Mutating an antibody Fv against a PemK/MazF family toxin

This site on a type II toxin-antitoxin PemK/MazF family toxin from Carnobacterium poses a mixed chemical problem. Acidic and basic side chains lie beside phenylalanines and threonine-rich loops, so a binder must accommodate charges, nonpolar surfaces and hydrogen-bonding groups close together.

Target sequence: MSPKQDDILFVNLNPTKGYEQSGFRPVVVVSNDVYNSFSSIRIIAPITNTNREFPLNVKLSDSLETTGTVICQHLRAIDTEQREAVFKEELPVETLEKILAIVPNLF

Starting Fv: VH: EVQLVQSGPEVKKPGASIKVSCRASGYTFTKYDITWVRQAPGQGLEWMGWINPLRGEANSAQKFQGRVTMTTDTSTSTAYMEVRSLRSDDTAVYYCARLPEPQTSPDKKDYWGQGTLVTVSS VL: DIVMTQSPLSLPVTLGQPASISCRSSRGLVNYDGINLLNWFQQRPGQSPRRLIHNASNRASGVPDRFSGSGSRTDFTLKISRVEAEDVGVYYCMQLIDIRYTFGQGTKVEIK

Folding the sequences together gives this model.
């Protein structure tokens, strides 16, 4: 598979210390498709259902199967092939635009 | 309103292959994964894998990798599951199901096909 | 693979009495949000399975309140507070913590 910008994936992130659990969780691919075309590394932001209001969180559309909020400040570079990434669905354009408006302001 | 209707029962010889169909209706087919589960006579449920119809990407239990192929035809809203090199212990009822995504939308209903009996005998 | 072990495998019960089914996993089923990804399914004789409980303790829509789930991490329990004739069937726990799921062996509930 070749994840694209706006894909919602499940990826195997490292296990969290203190929990006996899988590292699989939902993420959004934020890196653009020009970059994505020559790398297996993706820049991703995780999704959570722990509904804390925070200015950098972007809520997912009710039209999606995936629920929760995108944590734009928790960007990570991951190898989606090594992390056993699986595709779930595509993010709507308007949600992606909100994320892309926030991320540059982190720098 | 959501329905999953499977193909009818089949009898096969060892070494042959079987392709079970699962026709979906009542929802947008590409929005949800299709899961395949089997149950040998008198035995428990065994998870086989799932397929995402939008990208045509599948994931299967390790024991089935190399022998099982899952596909979809979005024009007919139909999922297929093929088992190659059949053995007598592949005799089972094969189910398709639309299960809610466990981490992100667990509150939605599950829907199951009626099951397809596949008998493998010499 | 994550191994799911149910006990008992056969559970004869008297109508109107409680029933309890145990499920133990070989690994913790707690996800990144602290949720236990363990479902319970019921399969009545001759029928397709249906989901009863999701996330260890939440009843699925349309499931009677006599069914309840509890437990965390590796040890989980399904309870039926008062068994009815329609509750005859096989009950399965299922882990969903990874992208490859597994069922327990099943517990056959029957009226004695």
């Amino acid at each position: 598979m070749s994840p694209k910008q706006d894909d919602i994936l499940f990826v195997n992130l490292n296990p969290t210390k203190g929990y006996e659990q899988s590292g699989f969780r939902p993420v959004v691919v934020v890196s653009n498709d020009v970059y994505n075309s020559f790398s297996s590394i993706r820049i991703i932001a995780p999704i959570t259902n722990t509904n804390r209001e925070f200015p950098l969180n972007v809520k997912l559309s009710d039209s999606l199967e995936t629920t929760g909020t995108v944590i734009c400040q928790h960007l990570r570079a991951i190898d989606t092939e090594q992390r056993e990434a699986v595709f779930k669905e595509e993010l709507p354009v308007e949600t992606l635009e909100k994320i892309l408006a926030i991320v540059p302001n982190l720098f | 309103e959501v329905q999953l209707v499977q193909s009818g029962p089949e009898v096969k010889k060892p070494g042959a292959s079987i392709k079970v169909s699962c026709r979906a209706s009542g929802y947008t087919f590409t929005k949800y994964d299709i899961t395949w589960v089997r149950q040998a006579p008198g035995q428990g449920l065994e998870w086989m894998g799932w397929i995402n119809p939008l990208r045509g990407e599948a994931n299967s239990a390790q024991k089935f990798q190399g022998r099982v192929t899952m596909t979809t035809d979005t024009s007919t809203s139909t999922a297929y599951m093929e088992v190659r090199s059949l053995r007598s212990d592949d005799t089972a009822v094969y189910y398709c199901a639309r299960l809610p995504e466990p981490q992100t939308s667990p509150d939605k209903k599950d829907y199951w096909g009626q099951g397809t009996l596949v008998t493998v005998s010499s | 693979d994550i191994v799911m072990t149910q006990s008992p495998l056969s559970l004869p019960v008297t109508l109107g009495q409680p029933a309890s089914i145990s499920c133990r996993s070989s690994r913790g089923l707690v996800n990144y949000d602290g949720i236990n990804l363990l479902n319970w399914f019921q399969q009545r004789p001759g029928q397709s399975p249906r989901r009863l409980i999701h996330n260890a303790s939440n009843r699925a829509s349309g499931v009677p309140d006599r069914f309840s789930g509890s437990g965390s991490r590796t040890d989980f329990t399904l309870k039926i507070s008062r068994v009815e004739a329609e509750d005859v069937g096989v009950y399965y726990c299922m882990q969903l913590i990874d992208i490859r799921y597994t069922f327990g062996q099943g517990t056959k509930v029957e009226i004695k």

All structures and outcomes here come from predictions of the interface, and no affinity was measured. Binder residues are labelled VH or VL, and numbering runs sequentially along each chain.

1. The first design combined VH R55W with VL Y32L and was far inferior to the start by the score. In CDR-H2, VH Arg55 had formed salt bridges with target Asp7 and Glu90, while VL Tyr32 in CDR-L1 had rested against target Arg25. Tryptophan cannot replace that positive charge, but the variant could not be placed reliably, leaving the cause uncertain.

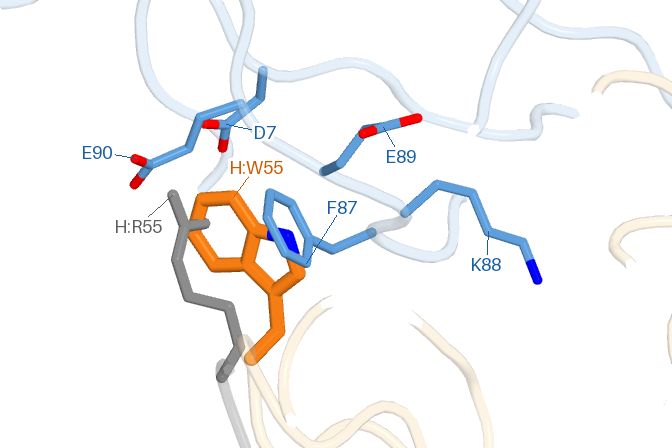
VH R55W, overlaid on the earlier design's pose, is shown near target Asp7, Phe87 and Glu90, with the old side chain gray, the new one orange and target residues blue. In every panel, a dashed line is a polar contact in that particular model; the text follows the consensus of the predictions, so the two can differ.

2. VH T104V with VL G28L left the score essentially unchanged, so the start remained the current lead. In CDR-H3, VH Val104 kept the similarly shaped threonine's contacts with target Pro26, Thr66 and Thr67 and also reached Phe10. VL Leu28 in CDR-L1 found no lasting partner, and VL Asp98 lost its hydrogen bond to target Ser22. Gains and losses may have cancelled.

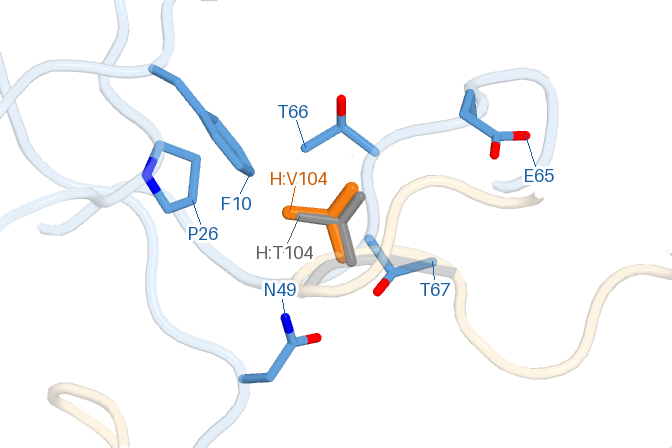
VH T104V is shown with target Phe10, Pro26, Thr66 and Thr67.

3. Pairing VH R55N with VH S105P gave a far inferior design. No dependable pose emerged. Asparagine lacks the charge that had paired with target Asp7 and Glu90, and proline cannot donate hydrogen bonds to target Glu65, the partner of VH Ser105. Either loss could have mattered.

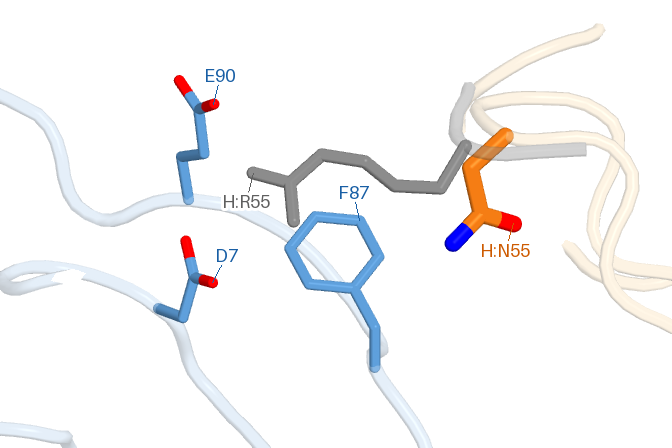
VH R55N is shown with target Asp7, Phe87 and Glu90.

4. With VH E57R and VL D98Q, the score was far inferior to the current lead's. VH Glu57 in CDR-H2 had lain against target Met1, and VL Asp98 in CDR-L3 had touched target Phe24 and hydrogen-bonded to Ser22. Their replacements only grazed the target, and the added net positive charge may also have been unfavorable.

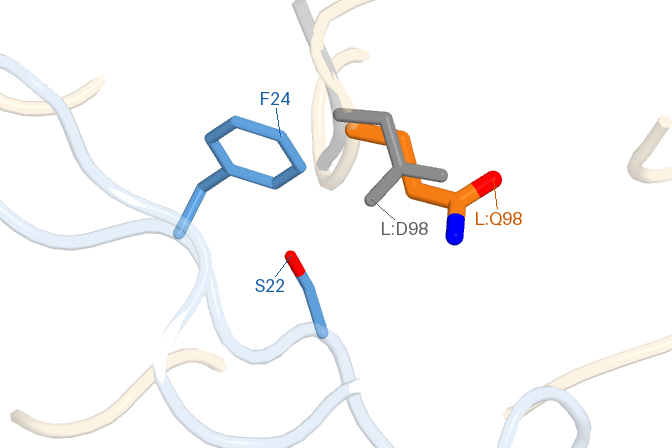
VL D98Q is shown with target Ser22 and Phe24.

5. VH T104S with VL G28P proved superior by the score and became the current lead. VH Ser104 gave up threonine's packing against target Pro26 and Thr66, while neighboring VH Gln103 gained a backbone-to-backbone hydrogen bond with target Thr67. VL Pro28 made no persistent contact, and VL Asp98 lost its bond to target Ser22. The smaller serine may have let CDR-H3 settle differently, or proline may have stiffened CDR-L1.

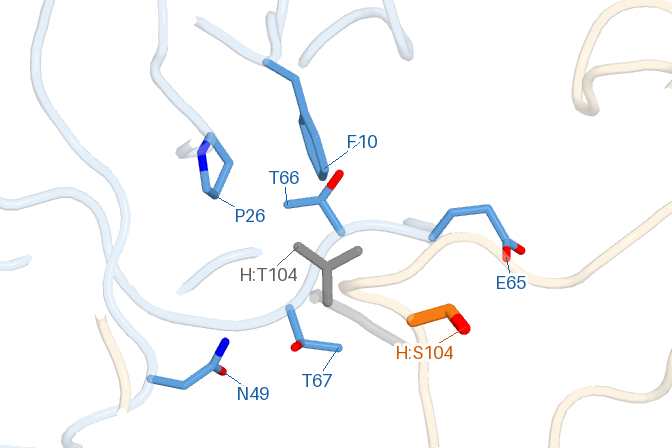
VH T104S is shown with target Pro26, Glu65, Thr66 and Thr67.

6. The reversion VH S104T, made alongside VL I99L, was inferior to the current lead. Threonine regained its packing, and VL Leu99 in CDR-L3 reached target Phe10 as well as Phe24 and Val86. However, the backbone of VH Gln103 lost its hydrogen bonding to target Thr67, which may have been worth more than the extra packing.

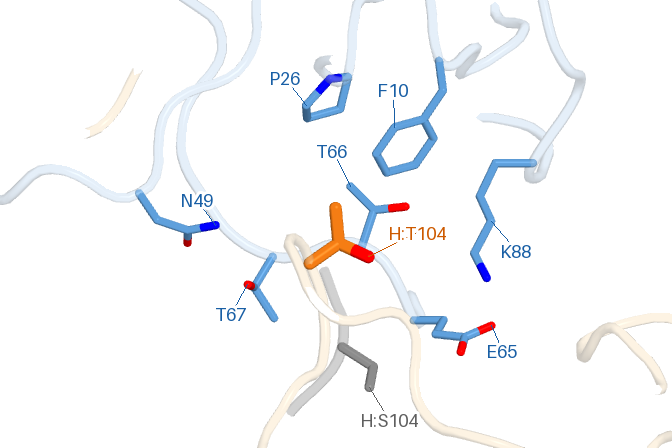
VH S104T is shown with target Phe10, Pro26, Thr66 and Thr67.

7. VH Y32I, R98Y and E101R together gave a superior score and were carried forward. VH Ile32 in CDR-H1 still packed against target Glu65 but lost tyrosine's hydrogen bond to it, while VH Tyr98 in CDR-H3 supplied one. VH Glu101 had formed a salt bridge with target Lys88. Arginine instead paired with target Glu89, hydrogen-bonded to Thr66 and added packing against Phe10 and Glu65. That broader reach plausibly helped, although no mutation was tested alone.

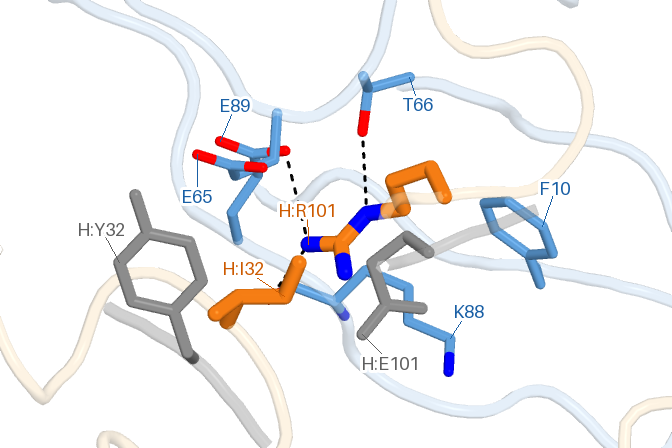
VH E101R and VH Y32I are shown with target Phe10, Glu65, Thr66, Lys88 and Glu89.

8. The design with VH Y98R and VH R101H was superior and took over as the current lead. The restored VH Arg98 had no steady target partner. VH His101 gave up the salt bridge to target Glu89 but kept the hydrogen bond to Thr66, nestling against Phe10, Glu65 and Thr66. VH Gln103 and Ser104 also gained contacts, suggesting that a compact polar ring let the loop fit more closely.

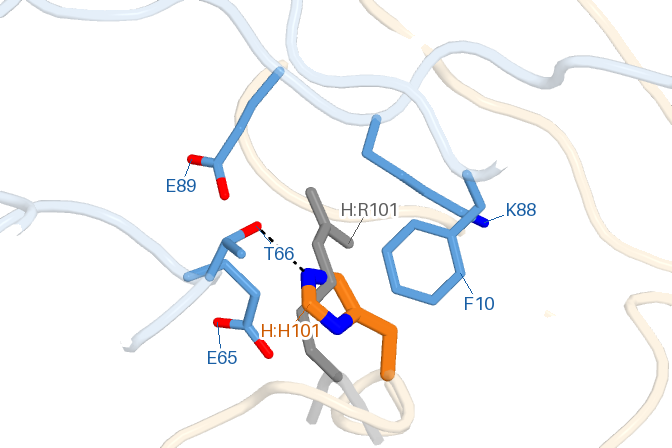
VH R101H is shown with target Phe10, Glu65, Thr66 and Glu89.

9. VH D33Y plus VL D98L was far inferior by the score. VH Asp33 in CDR-H1 had formed a salt bridge with target Lys88, which the bulky, neutral tyrosine merely brushed. VL Leu98 packed against target Phe24, apparently without making up for the lost charge pair.

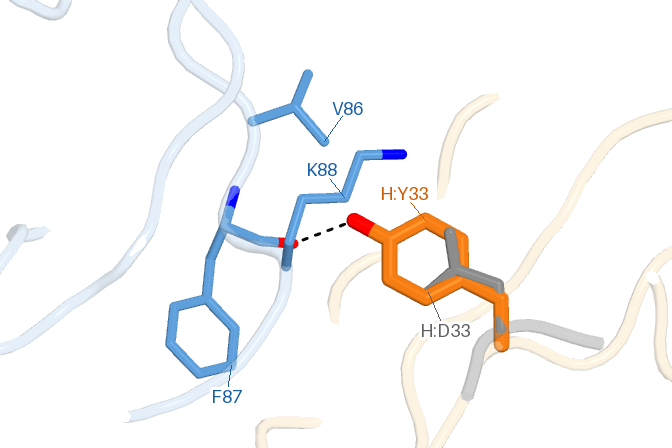
VH D33Y is shown with target Val86, Phe87 and Lys88.

10. Introducing VH P100H and VL D33Y produced a far inferior score. VL Asp33 in CDR-L1 had hydrogen-bonded to target Thr48 and the backbone of Asn49, whereas tyrosine bonded to Arg25. In CDR-H3, VH His100 gained a hydrogen bond to target Glu65, but VH His101 lost its hold on target Glu65 and Thr66. The new bonds seem to have displaced more useful ones.

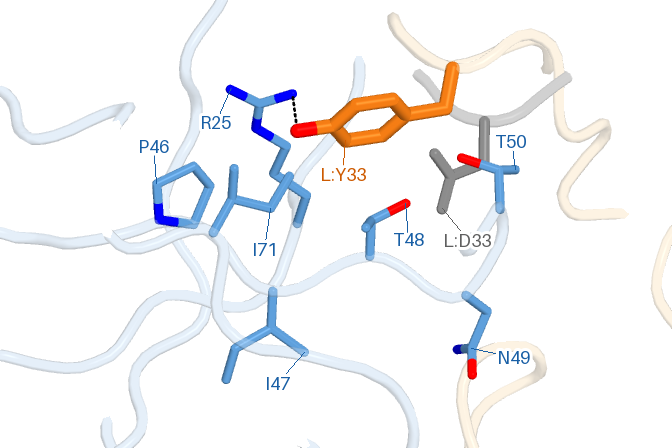
VL D33Y is shown with target Arg25, Thr48, Asn49 and Thr50.

11. VH D33E with VH P100K scored as inferior to the current lead. Glutamate preserved the salt bridge to target Lys88, VH Lys100 found no stable partner, and VH Ser104 stopped packing against target Glu65. These small contact changes explain little, though the longer acid or the loss of proline's rigidity may have contributed.

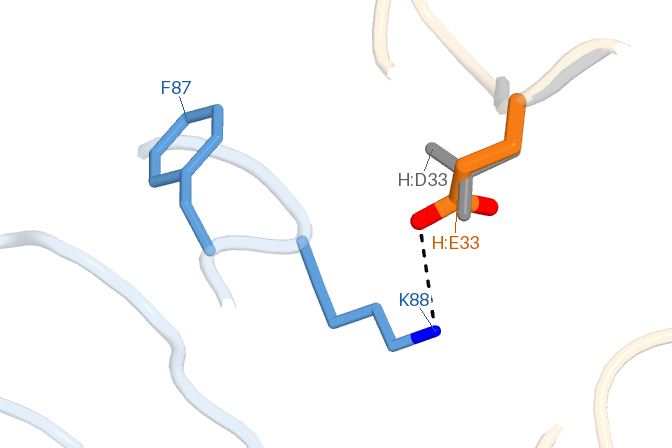
VH D33E is shown with target Phe87 and Lys88.

12. Combining VH N52S and VL D98L yielded an inferior design. VH Asn52 in CDR-H2 had packed against target Phe87 and hydrogen-bonded to the backbone of Lys88. Serine was probably too short to do either well. VL Leu98, like the aspartate it replaced, only skimmed target Phe24.

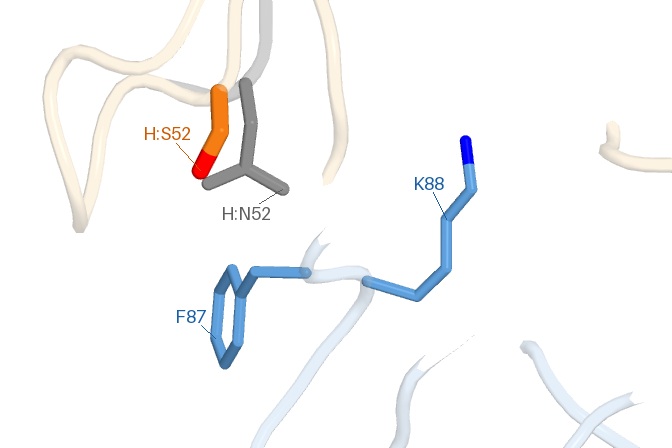
VH N52S is shown with target Phe87 and Lys88.

13. A design carrying VH D33Q, VL D33K and VL I97M was far inferior. Its pose was too uncertain to interpret. The mutations neutralized the partner of target Lys88, reversed the charge beside target Thr48 and replaced the CDR-L3 side chain lying against target Gly23, so the loss cannot be assigned to any one.

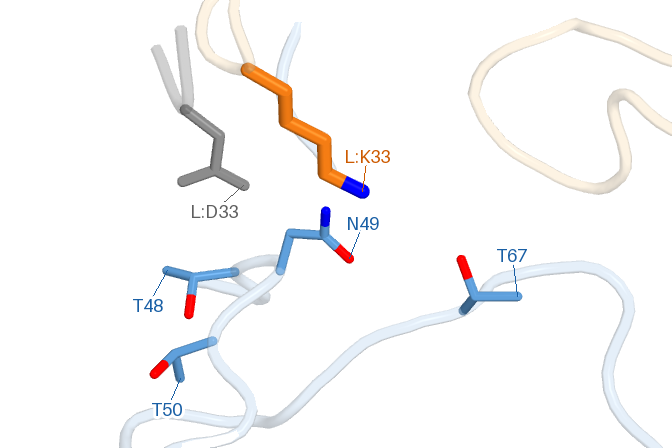
VL D33K is shown with target Thr48, Asn49 and Thr50.

14. VL Y32V, I99Y and R100N left the design far inferior to the current lead. VL Val32 gained a backbone hydrogen bond with target Ser22 but lost tyrosine's contact with Pro26. VL Tyr99 traded target Val86 for Phe10, and VL Asn100 lost arginine's faint contact with target Glu84. Packing also thinned in CDR-H3, suggesting that the size changes disturbed the wider fit.

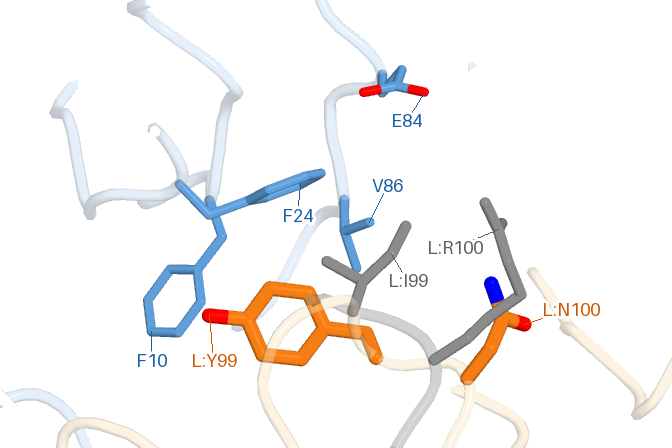
VL I99Y and VL R100N are shown with target Phe10, Phe24, Glu84 and Val86.

Design 8 was the best overall, far superior to the start by the score and with a confidently predicted interface. It carried VH Y32I, E101H and T104S, plus VL G28P.

Final Fv: VH: EVQLVQSGPEVKKPGASIKVSCRASGYTFTKIDITWVRQAPGQGLEWMGWINPLRGEANSAQKFQGRVTMTTDTSTSTAYMEVRSLRSDDTAVYYCARLPHPQSSPDKKDYWGQGTLVTVSS VL: DIVMTQSPLSLPVTLGQPASISCRSSRPLVNYDGINLLNWFQQRPGQSPRRLIHNASNRASGVPDRFSGSGSRTDFTLKISRVEAEDVGVYYCMQLIDIRYTFGQGTKVEIK

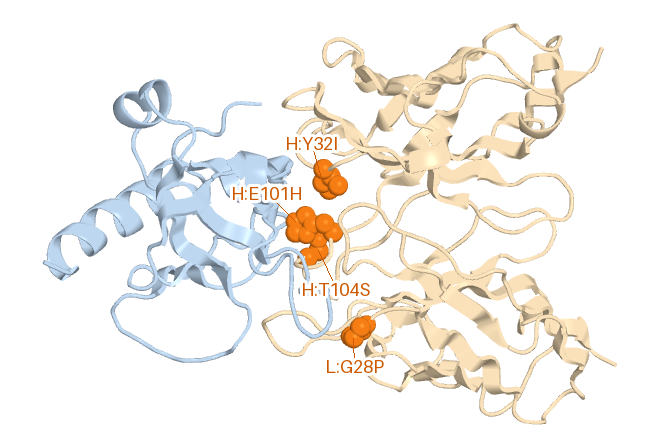
The whole final complex is shown with the target pale blue, the binder pale orange and side chains that differ from the start as orange spheres.

For this target, the predictions favor keeping VH Asp33 opposite target Lys88 and VH Arg55 opposite target Asp7 and Glu90. They also favor short hydrogen-bonding side chains, with VH Asn52 at the target's Lys88 backbone and VL Asp33 at its Thr48 and Asn49. Nonpolar cover came from VH Trp50 and Leu54 over target Val86 and Phe87, VL Ile97 and Ile99 around target Phe24, and VL Tyr32 against target Arg25 and Pro26.

Along the target's Glu65 to Thr67 loop, the favored combination was nonpolar VH Ile32, a compact polar ring at VH His101 and a small VH Ser104, with VH Gln103 bonding backbone to backbone. The predictions argue against removing the charge pairs at VH 33 and 55, placing tyrosine at position 33 of either chain, or replacing VH Pro100. Because mutations always came in groups, each single-position preference remains an inference.